Interviewer: The target is an AbfB domain-containing protein from Actinomycetes: MAAEIDSSHIIDEASEHPLISVSQDAMWQLVPGLASSAGVSFRSVNHPDRYLRHTNYVLTPAANDGSSTFAADATFHRVAGLADPTWTSFRSHNFPDRHIRHADYVLRIDPISTASPAVDRQDATFRTGY

The starting binder is a nanobody: QVKLEESGGGLVQAGGSLRLSCAASERPSGSYIDAWFRQAPGAEREFVAVIGGRDGKTYYADSVKGRFTISRDNAKVTVYLQMNNLKREDTAVYFCAVMSMSKESRGWEIENYWGQGTQVTVSS

Modelled complex:
Amino acid sequence: MAAEIDSSHIIDEASEHPLISVSQDAMWQLVPGLASSAGVSFRSVNHPDRYLRHTNYVLTPAANDGSSTFAADATFHRVAGLADPTWTSFRSHNFPDRHIRHADYVLRIDPISTASPAVDRQDATFRTGY
Amino acid sequence: QVKLEESGGGLVQAGGSLRLSCAASERPSGSYIDAWFRQAPGAEREFVAVIGGRDGKTYYADSVKGRFTISRDNAKVTVYLQMNNLKREDTAVYFCAVMSMSKESRGWEIENYWGQGTQVTVSS
């Protein structure tokens, strides 16, 4: 589980990377993507040297080893939400047919598109409530 | 909606202790975490401590490890930050936060609730 939206209404949103909270007893800060500044990476608030990266299609926290492979595995692109375009989905940088989705308290990247069943698109769609 | 109210801040001498409280108006639905952040004047808000809503695991910023303890009283819906051996660098406004994630019809909604903050000032 990964993402934390911080109190960006207290800090200028235009000048700060928002934190996204996830419901696995962990908090994550969105930062510029390790492989592309056009994307984002999820940096652990609890362990700031760690990022969410996919391994066998499951997002897990891992220390940044500085490799280009790690950077690509840890980089995602915000796109219009697959179940609601006013919400957000996160497309994998190096597996662009895959998006982050929630499944049984685990985040993973799965092949999901606008043609996928509604339940799959909903599981890949996120919003911060403020 | 969840409302958070911090208390327990104040002026304290270096080496002293304070206990902050964060009372919530209700428990959030779904999965959640409780956290403390702080912000000194002119600085970015920084993470202090977090306690998991389900597993109760705690994590601390390196700068406060061994001196601060986060805890939760589920019956009172209240989170605490025990701050010992306070240093001048700990001077800041302290904010409590509750962050939750719940399934909605369109997807997953992440909700963040913040207190108004309580000032902690550590004098030499």

Where do they meet?

Designer: Every structure and outcome here is a computed prediction, untested by experiment. Numbering runs sequentially along each chain, without an antibody scheme.

The binder's CDR3 loop makes backbone hydrogen bonds with target Thr125, Arg127 and Gly129, and salt bridges with target Asp84, Asp123 and Arg127. Binder Ile33, Phe37, Phe47, Val50 and Met99 gather around target Met27.

Interviewer: What does I33V+V50A+G53N do to the binder?

Designer: Ile33 and Val50 touch target Met27, while Gly53 has no steady partner. Predicted affinity is about unchanged, so the start remains our reference, the best design so far. Val33 and Ala50 only graze the target in a shifted pose, suggesting some tolerance for smaller side chains.

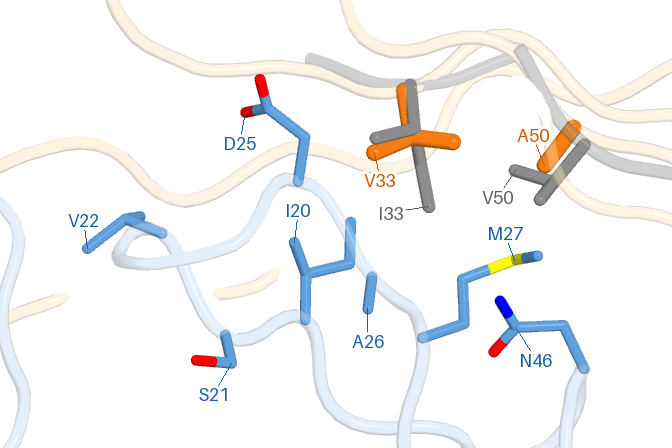
I33V+V50A near target Ile20 and Met27, with old side chains gray, new ones orange and target residues blue. Each close-up shows one of several predicted models, with close polar atoms joined by dashes; a bond that most other predictions lack is treated as absent in the text.

Interviewer: And I33P+S100N+N112A?

Designer: Ile33 meets target Met27, Ser100 has no lasting contact, and Asn112 brushes target Ser21 and Tyr130. Predicted affinity again holds level. Pro33 settles against target Ile11 and Ala26, perhaps exchanging one nonpolar contact for another.

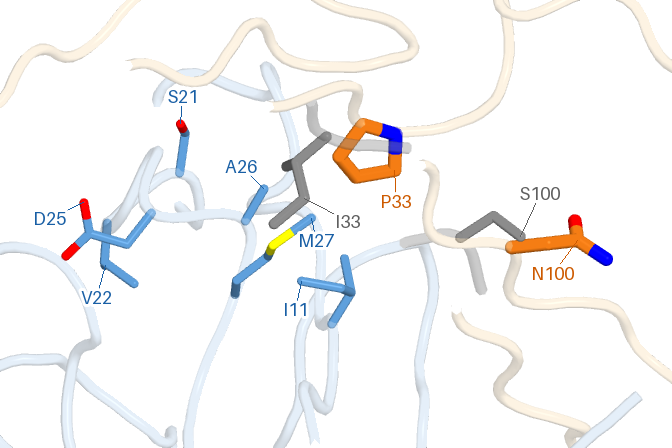
I33P+S100N with target Ile11, Ala26 and Met27.

Interviewer: How does S31T+R106K+G107D fare?

Designer: Ser31 grazes target Tyr105. Arg106 lies against target Trp87 and pairs with Asp84, while Gly107 skims target Trp87, Gln122 and Thr125. Predicted affinity decreases. The mutant cannot be placed reliably, so any reason is tentative: lysine may replace arginine poorly, or aspartate may not fit at 107.

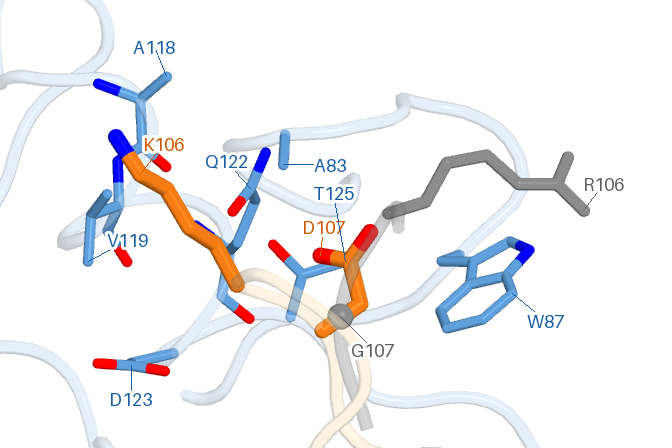
R106K+G107D overlaid on the reference pose, near target Trp87, Gln122 and Thr125.

Interviewer: What about S31N+G107N+I110D?

Designer: Ser31 and Gly107 make those light contacts, and Ile110 bonds through its backbone to target Arg127 and Gly129. There is a large decrease in predicted affinity, with no dependable pose. A side chain at 107 or a charge at 110 might disrupt the backbone pairing.

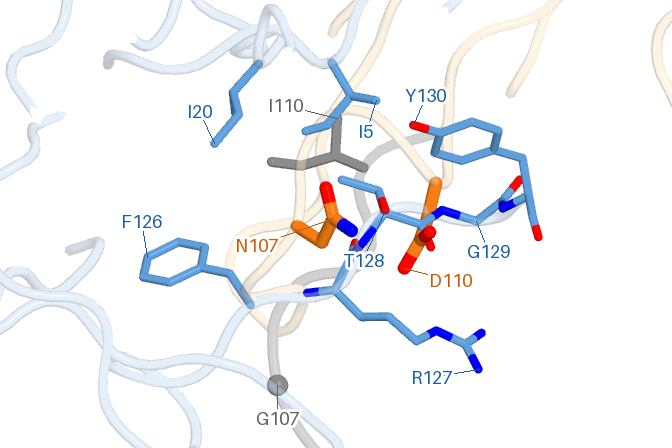
G107N+I110D overlaid on the reference pose, with target Phe126, Arg127 and Gly129.

Interviewer: What happens with R54K+D55G+W108F?

Designer: Arg54 brushes target Tyr105, and Asp55 has no steady partner. Trp108 rests against target His102, Asp123 and Phe126, hydrogen bonding to that aspartate. Predicted affinity stays about the same. Phe108 loses the side-chain bond but retains the packing and backbone pairing, so that bond seems dispensable.

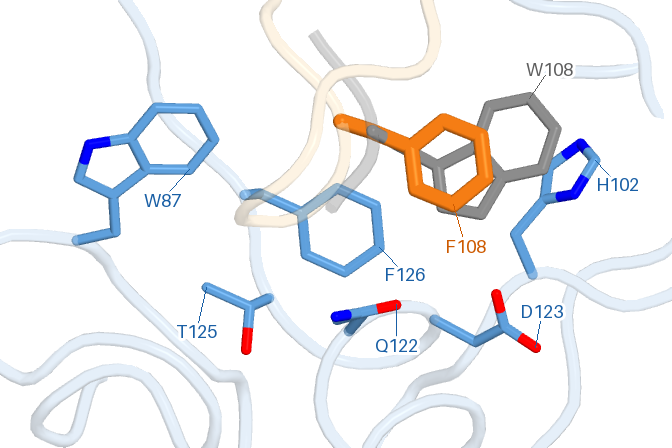
W108F among target His102, Asp123 and Phe126.

Interviewer: And Y32T+E109N+I110Y?

Designer: Tyr32 makes no stable contact, Glu109 forms a salt bridge with target Arg127, and Ile110 contributes backbone bonds. Predicted affinity increases, and this mutant becomes the reference.

Asn109 lies against target Trp87 and hydrogen bonds to target Arg127, whose salt bridge passes to binder Glu111. Tyr110 meets target Phe126 and hydrogen bonds to target His102. A ring with a polar tip plausibly suits that pair, though the gain cannot be assigned to one mutation.

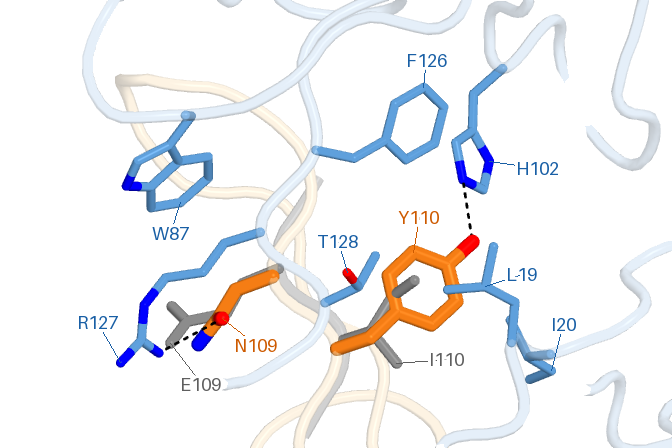
E109N+I110Y with target Trp87, His102, Phe126 and Arg127.

Interviewer: From there, what does S31N+Y59D+W108Y do?

Designer: Ser31 now has no steady partner, Tyr59 leans on target Asn46 and His47, and Trp108 sits as before. Predicted affinity increases, so these mutations also carry forward.

Asp59 hydrogen bonds to target His47. Tyr108 keeps the backbone pairing and contact with target His102 and Asp123, but leaves Phe126. As the pose adjusts, binder Phe47 regains target Met27, and binder Lys103 loses its salt bridge. The new polar bond and framework packing may outweigh the losses.

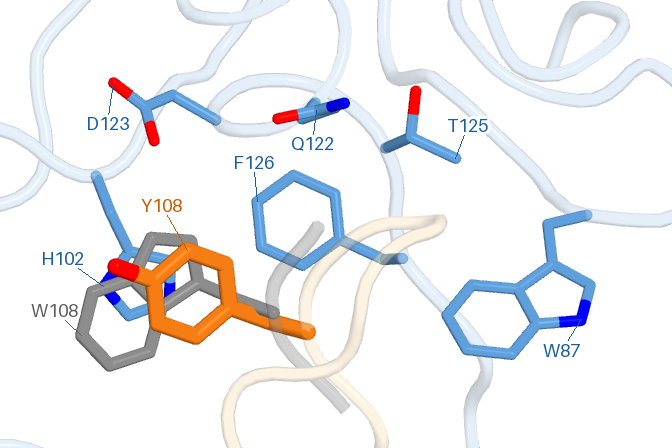
W108Y beside target His102, Asp123 and Thr125.

Interviewer: How about I33P+T58P+G107F?

Designer: All three original residues touch lightly: Ile33 at target Asp25, Thr58 at target Val22, and Gly107 around target Trp87. Predicted affinity decreases sharply, and the binder's placement is uncertain. Proline could distort the strand at 58, or phenylalanine could crowd position 107.

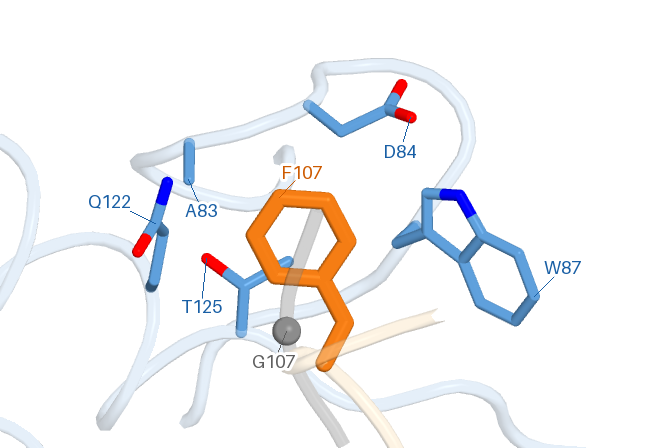
G107F near target Trp87, Gln122 and Thr125.

Interviewer: What comes of T58L+S100N+Y110S?

Designer: Thr58 grazes target Val22, Ser100 lacks a partner, and Tyr110 engages target His102 and Phe126. The decrease in predicted affinity is large. No trustworthy pose emerges, but serine is too short to do tyrosine's job, making the lost ring a reasonable suspect.

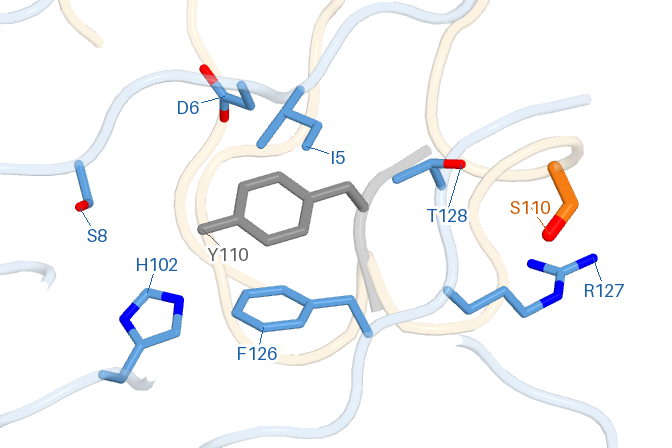
Y110S overlaid on the reference pose, near target His102 and Phe126.

Interviewer: And M99R+S105R+Y108W?

Designer: Met99 touches target Met27, Ser105 bonds through its backbone to target Gln122, and Tyr108 meets target His102 and Asp123. Predicted affinity decreases greatly.

Yet Arg99 gains a hydrogen bond to the backbone of target Leu19, Arg105 keeps its backbone bond, and Trp108 recovers its earlier contacts. Although binder Phe47 leaves target Met27, the contacts hardly explain the result. Burying a charge beside that methionine may be costly.

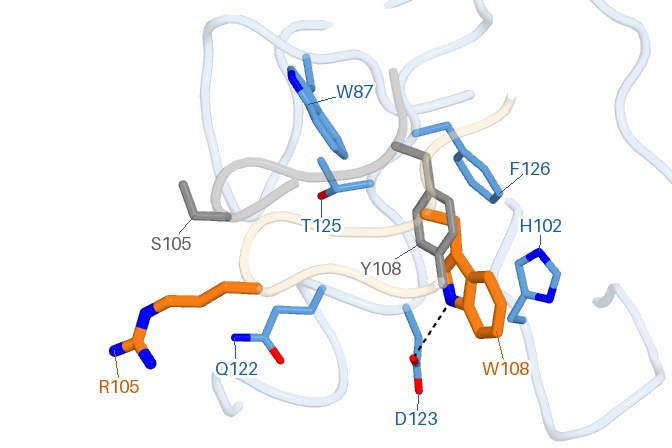
S105R+Y108W with target His102, Gln122 and Asp123.

Interviewer: What does K57R+M99L+Y108L give?

Designer: Lys57 rests on target Val22, Met99 on target Met27, and Tyr108 on target His102 and Asp123. Predicted affinity shows a steep decrease, and new contacts cannot be read reliably. The first two changes are conservative, so I suspect the missing flat ring at 108.

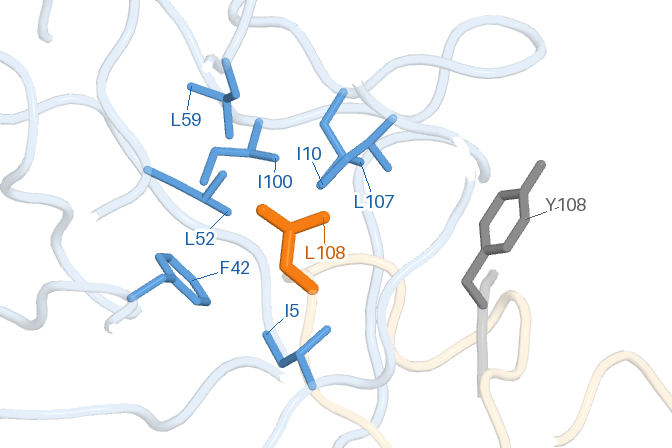
Y108L overlaid on the reference pose, with target Phe42, Ile100 and Leu107.

Interviewer: And S100F+E104M+S105F?

Designer: Ser100 has no regular contact, Glu104 lies along target Trp87, and Ser105 bonds to target Gln122. Predicted affinity decreases. Met104 and Phe105 preserve those interactions, and Phe100 just reaches target Ile10. Binder Phe47 loses target Val45 in the shifted pose, but the cause remains unclear.

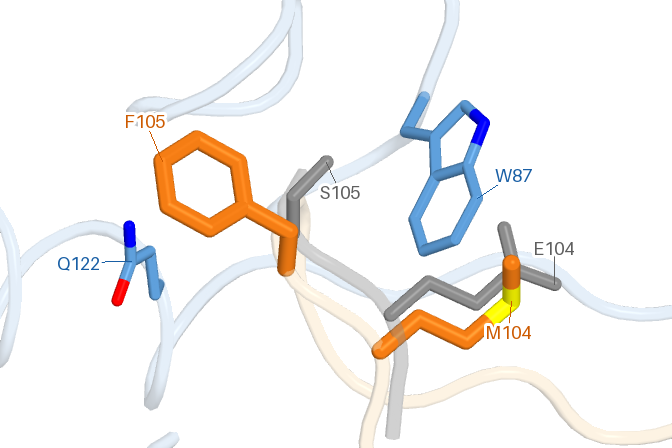
E104M+S105F beside target Trp87 and Gln122.

Interviewer: How does V50I+G107K+Y108M compare?

Designer: Val50 contacts target Met27, Gly107 skims target Trp87, and Tyr108 sits against target His102 and Asp123. Predicted affinity decreases heavily, leaving no convincing pose. Losing both the glycine and its aromatic neighbor may unsettle CDR3.

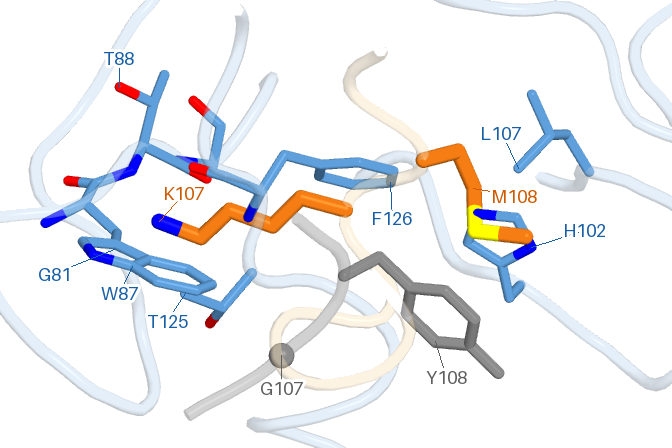
G107K+Y108M overlaid on the reference pose, near target Trp87, His102 and Phe126.

Interviewer: What about I33H+Y108W+N109L?

Designer: Ile33 brushes target Asp25, Tyr108 has the same partners, and Asn109 engages target Trp87 and Arg127. Predicted affinity is essentially unchanged, and the reference stays.

His33 hydrogen bonds to target Asp12, and Trp108 to target Asp123. Leu109 keeps the packing, but target Arg127 loses its hydrogen bond from that position and its salt bridge with binder Glu111. Gains and losses may cancel.

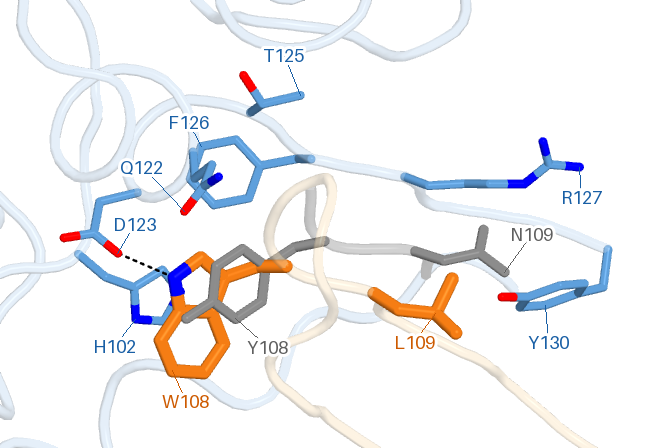
Y108W+N109L with target His102, Asp123 and Arg127.

Interviewer: And N31T+G52L+S100T?

Designer: None of the three original residues touches the target consistently. Predicted affinity increases, making this the new reference. Neither threonine finds a steady partner, and Leu52 only grazes target Ser23 and Ala26. The pose shifts and binder Met99 reaches target Ile10. Direct contacts explain little, so the benefit may come through loop shape.

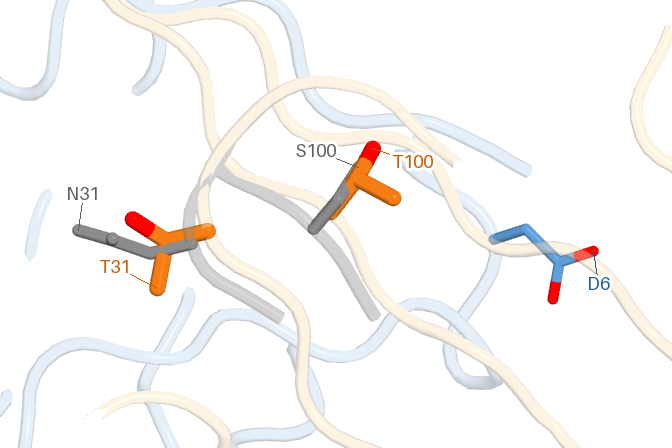
N31T+S100T with target Asp6.

Interviewer: What follows from L52Y+D59E+G107P?

Designer: Leu52 and Gly107 make their glancing contacts, while Asp59 hydrogen bonds to target Asn46 and His47. Predicted affinity decreases steeply, and the pose is unresolved. Every mutant replacing Gly107 shares that uncertainty, suggesting a need for its small size or flexibility, although other mutations always accompany the change.

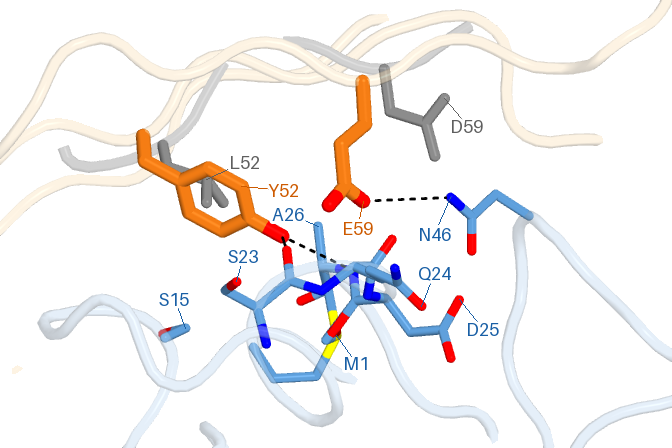
L52Y+D59E near target Ser23, Ala26 and Asn46.

Interviewer: How about I33Y+R54H+Y108E?

Designer: Ile33 now nestles against target Asp12, Ala26 and Met27, Arg54 against target Glu16 and Tyr105, and Tyr108 against target His102 and Asp123. A large decrease in predicted affinity follows.

Tyr33 moves to target Ser21, and His54 merely brushes target Asp25. Glu108 keeps the backbone pairing and bonds to target His102, but binder Phe47 and Asp59 lose target Met27 and His47, respectively. Those losses, or an acid near target Asp123, could be responsible.

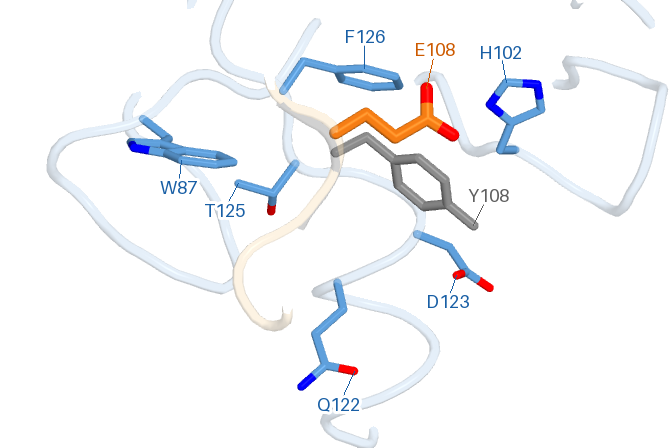
Y108E among target His102, Asp123 and Phe126.

Interviewer: And D55N+R106E+N112L?

Designer: Asp55 sits near the like charge of target Glu16, Arg106 pairs with target Asp84, and Asn112 touches target Ile10. Predicted affinity decreases. Asn55 removes one likely repulsion, but Glu106 puts another in place of the salt bridge. Leu112 moves to target Tyr130, and binder Phe47 and Val50 leave target Met27. The charge reversal probably contributes.

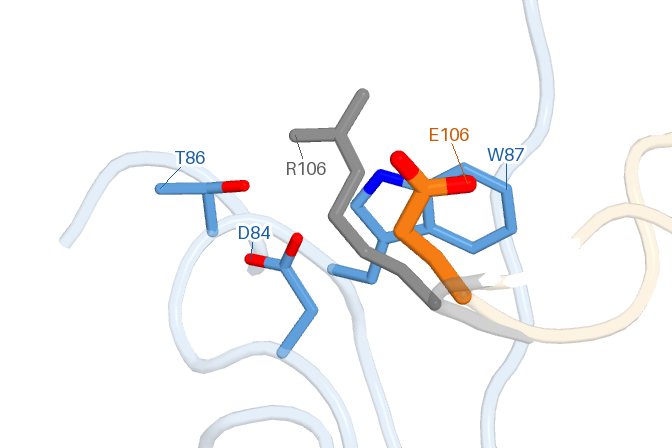
R106E beside target Asp84 and Trp87.

Interviewer: Which design is best overall?

Designer: The one combining Y32T+E109N+I110Y, S31N+Y59D+W108Y and N31T+G52L+S100T. Its predicted affinity is far above the start's, and its interface is confidently modelled: QVKLEESGGGLVQAGGSLRLSCAASERPSGTTIDAWFRQAPGAEREFVAVILGRDGKTDYADSVKGRFTISRDNAKVTVYLQMNNLKREDTAVYFCAVMTMSKESRGYNYENYWGQGTQVTVSS

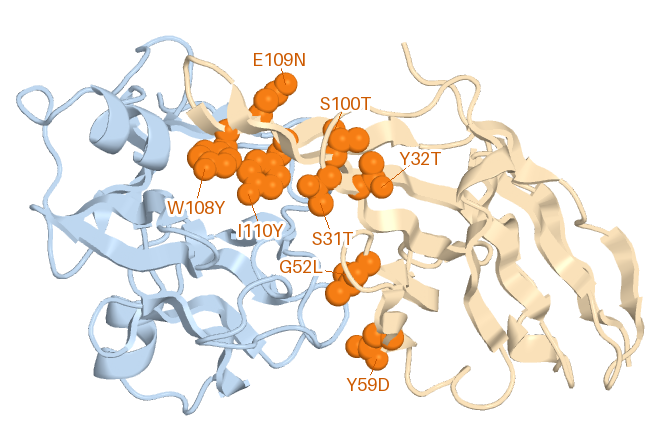
The final complex, with the target pale blue, the binder pale orange and side chains that differ from the start as orange spheres.

Interviewer: What does this target want from a binder?

Designer: The predictions favor a CDR3 whose backbone at 108 and 110 pairs with target Thr125, Arg127 and Gly129. They prefer an aromatic ring at 108, whether tyrosine, tryptophan or phenylalanine, and tyrosine at 110 to reach target His102 and Phe126. Around these, they favor glycine at 107, arginine at 106 facing target Asp84, and binder Asn109 and Glu111 holding target Arg127.

They also favor nonpolar side chains at binder 33, 37, 47 and 50 around target Met27, methionine at 99, and aspartate at 59 bonding to target Asn46 and His47.

Because the mutations come in groups, single-position rules remain inferences. Still, the predictions argue against replacing Gly107, removing the rings at 108 or 110, placing arginine at 99, or reversing the charge at 106.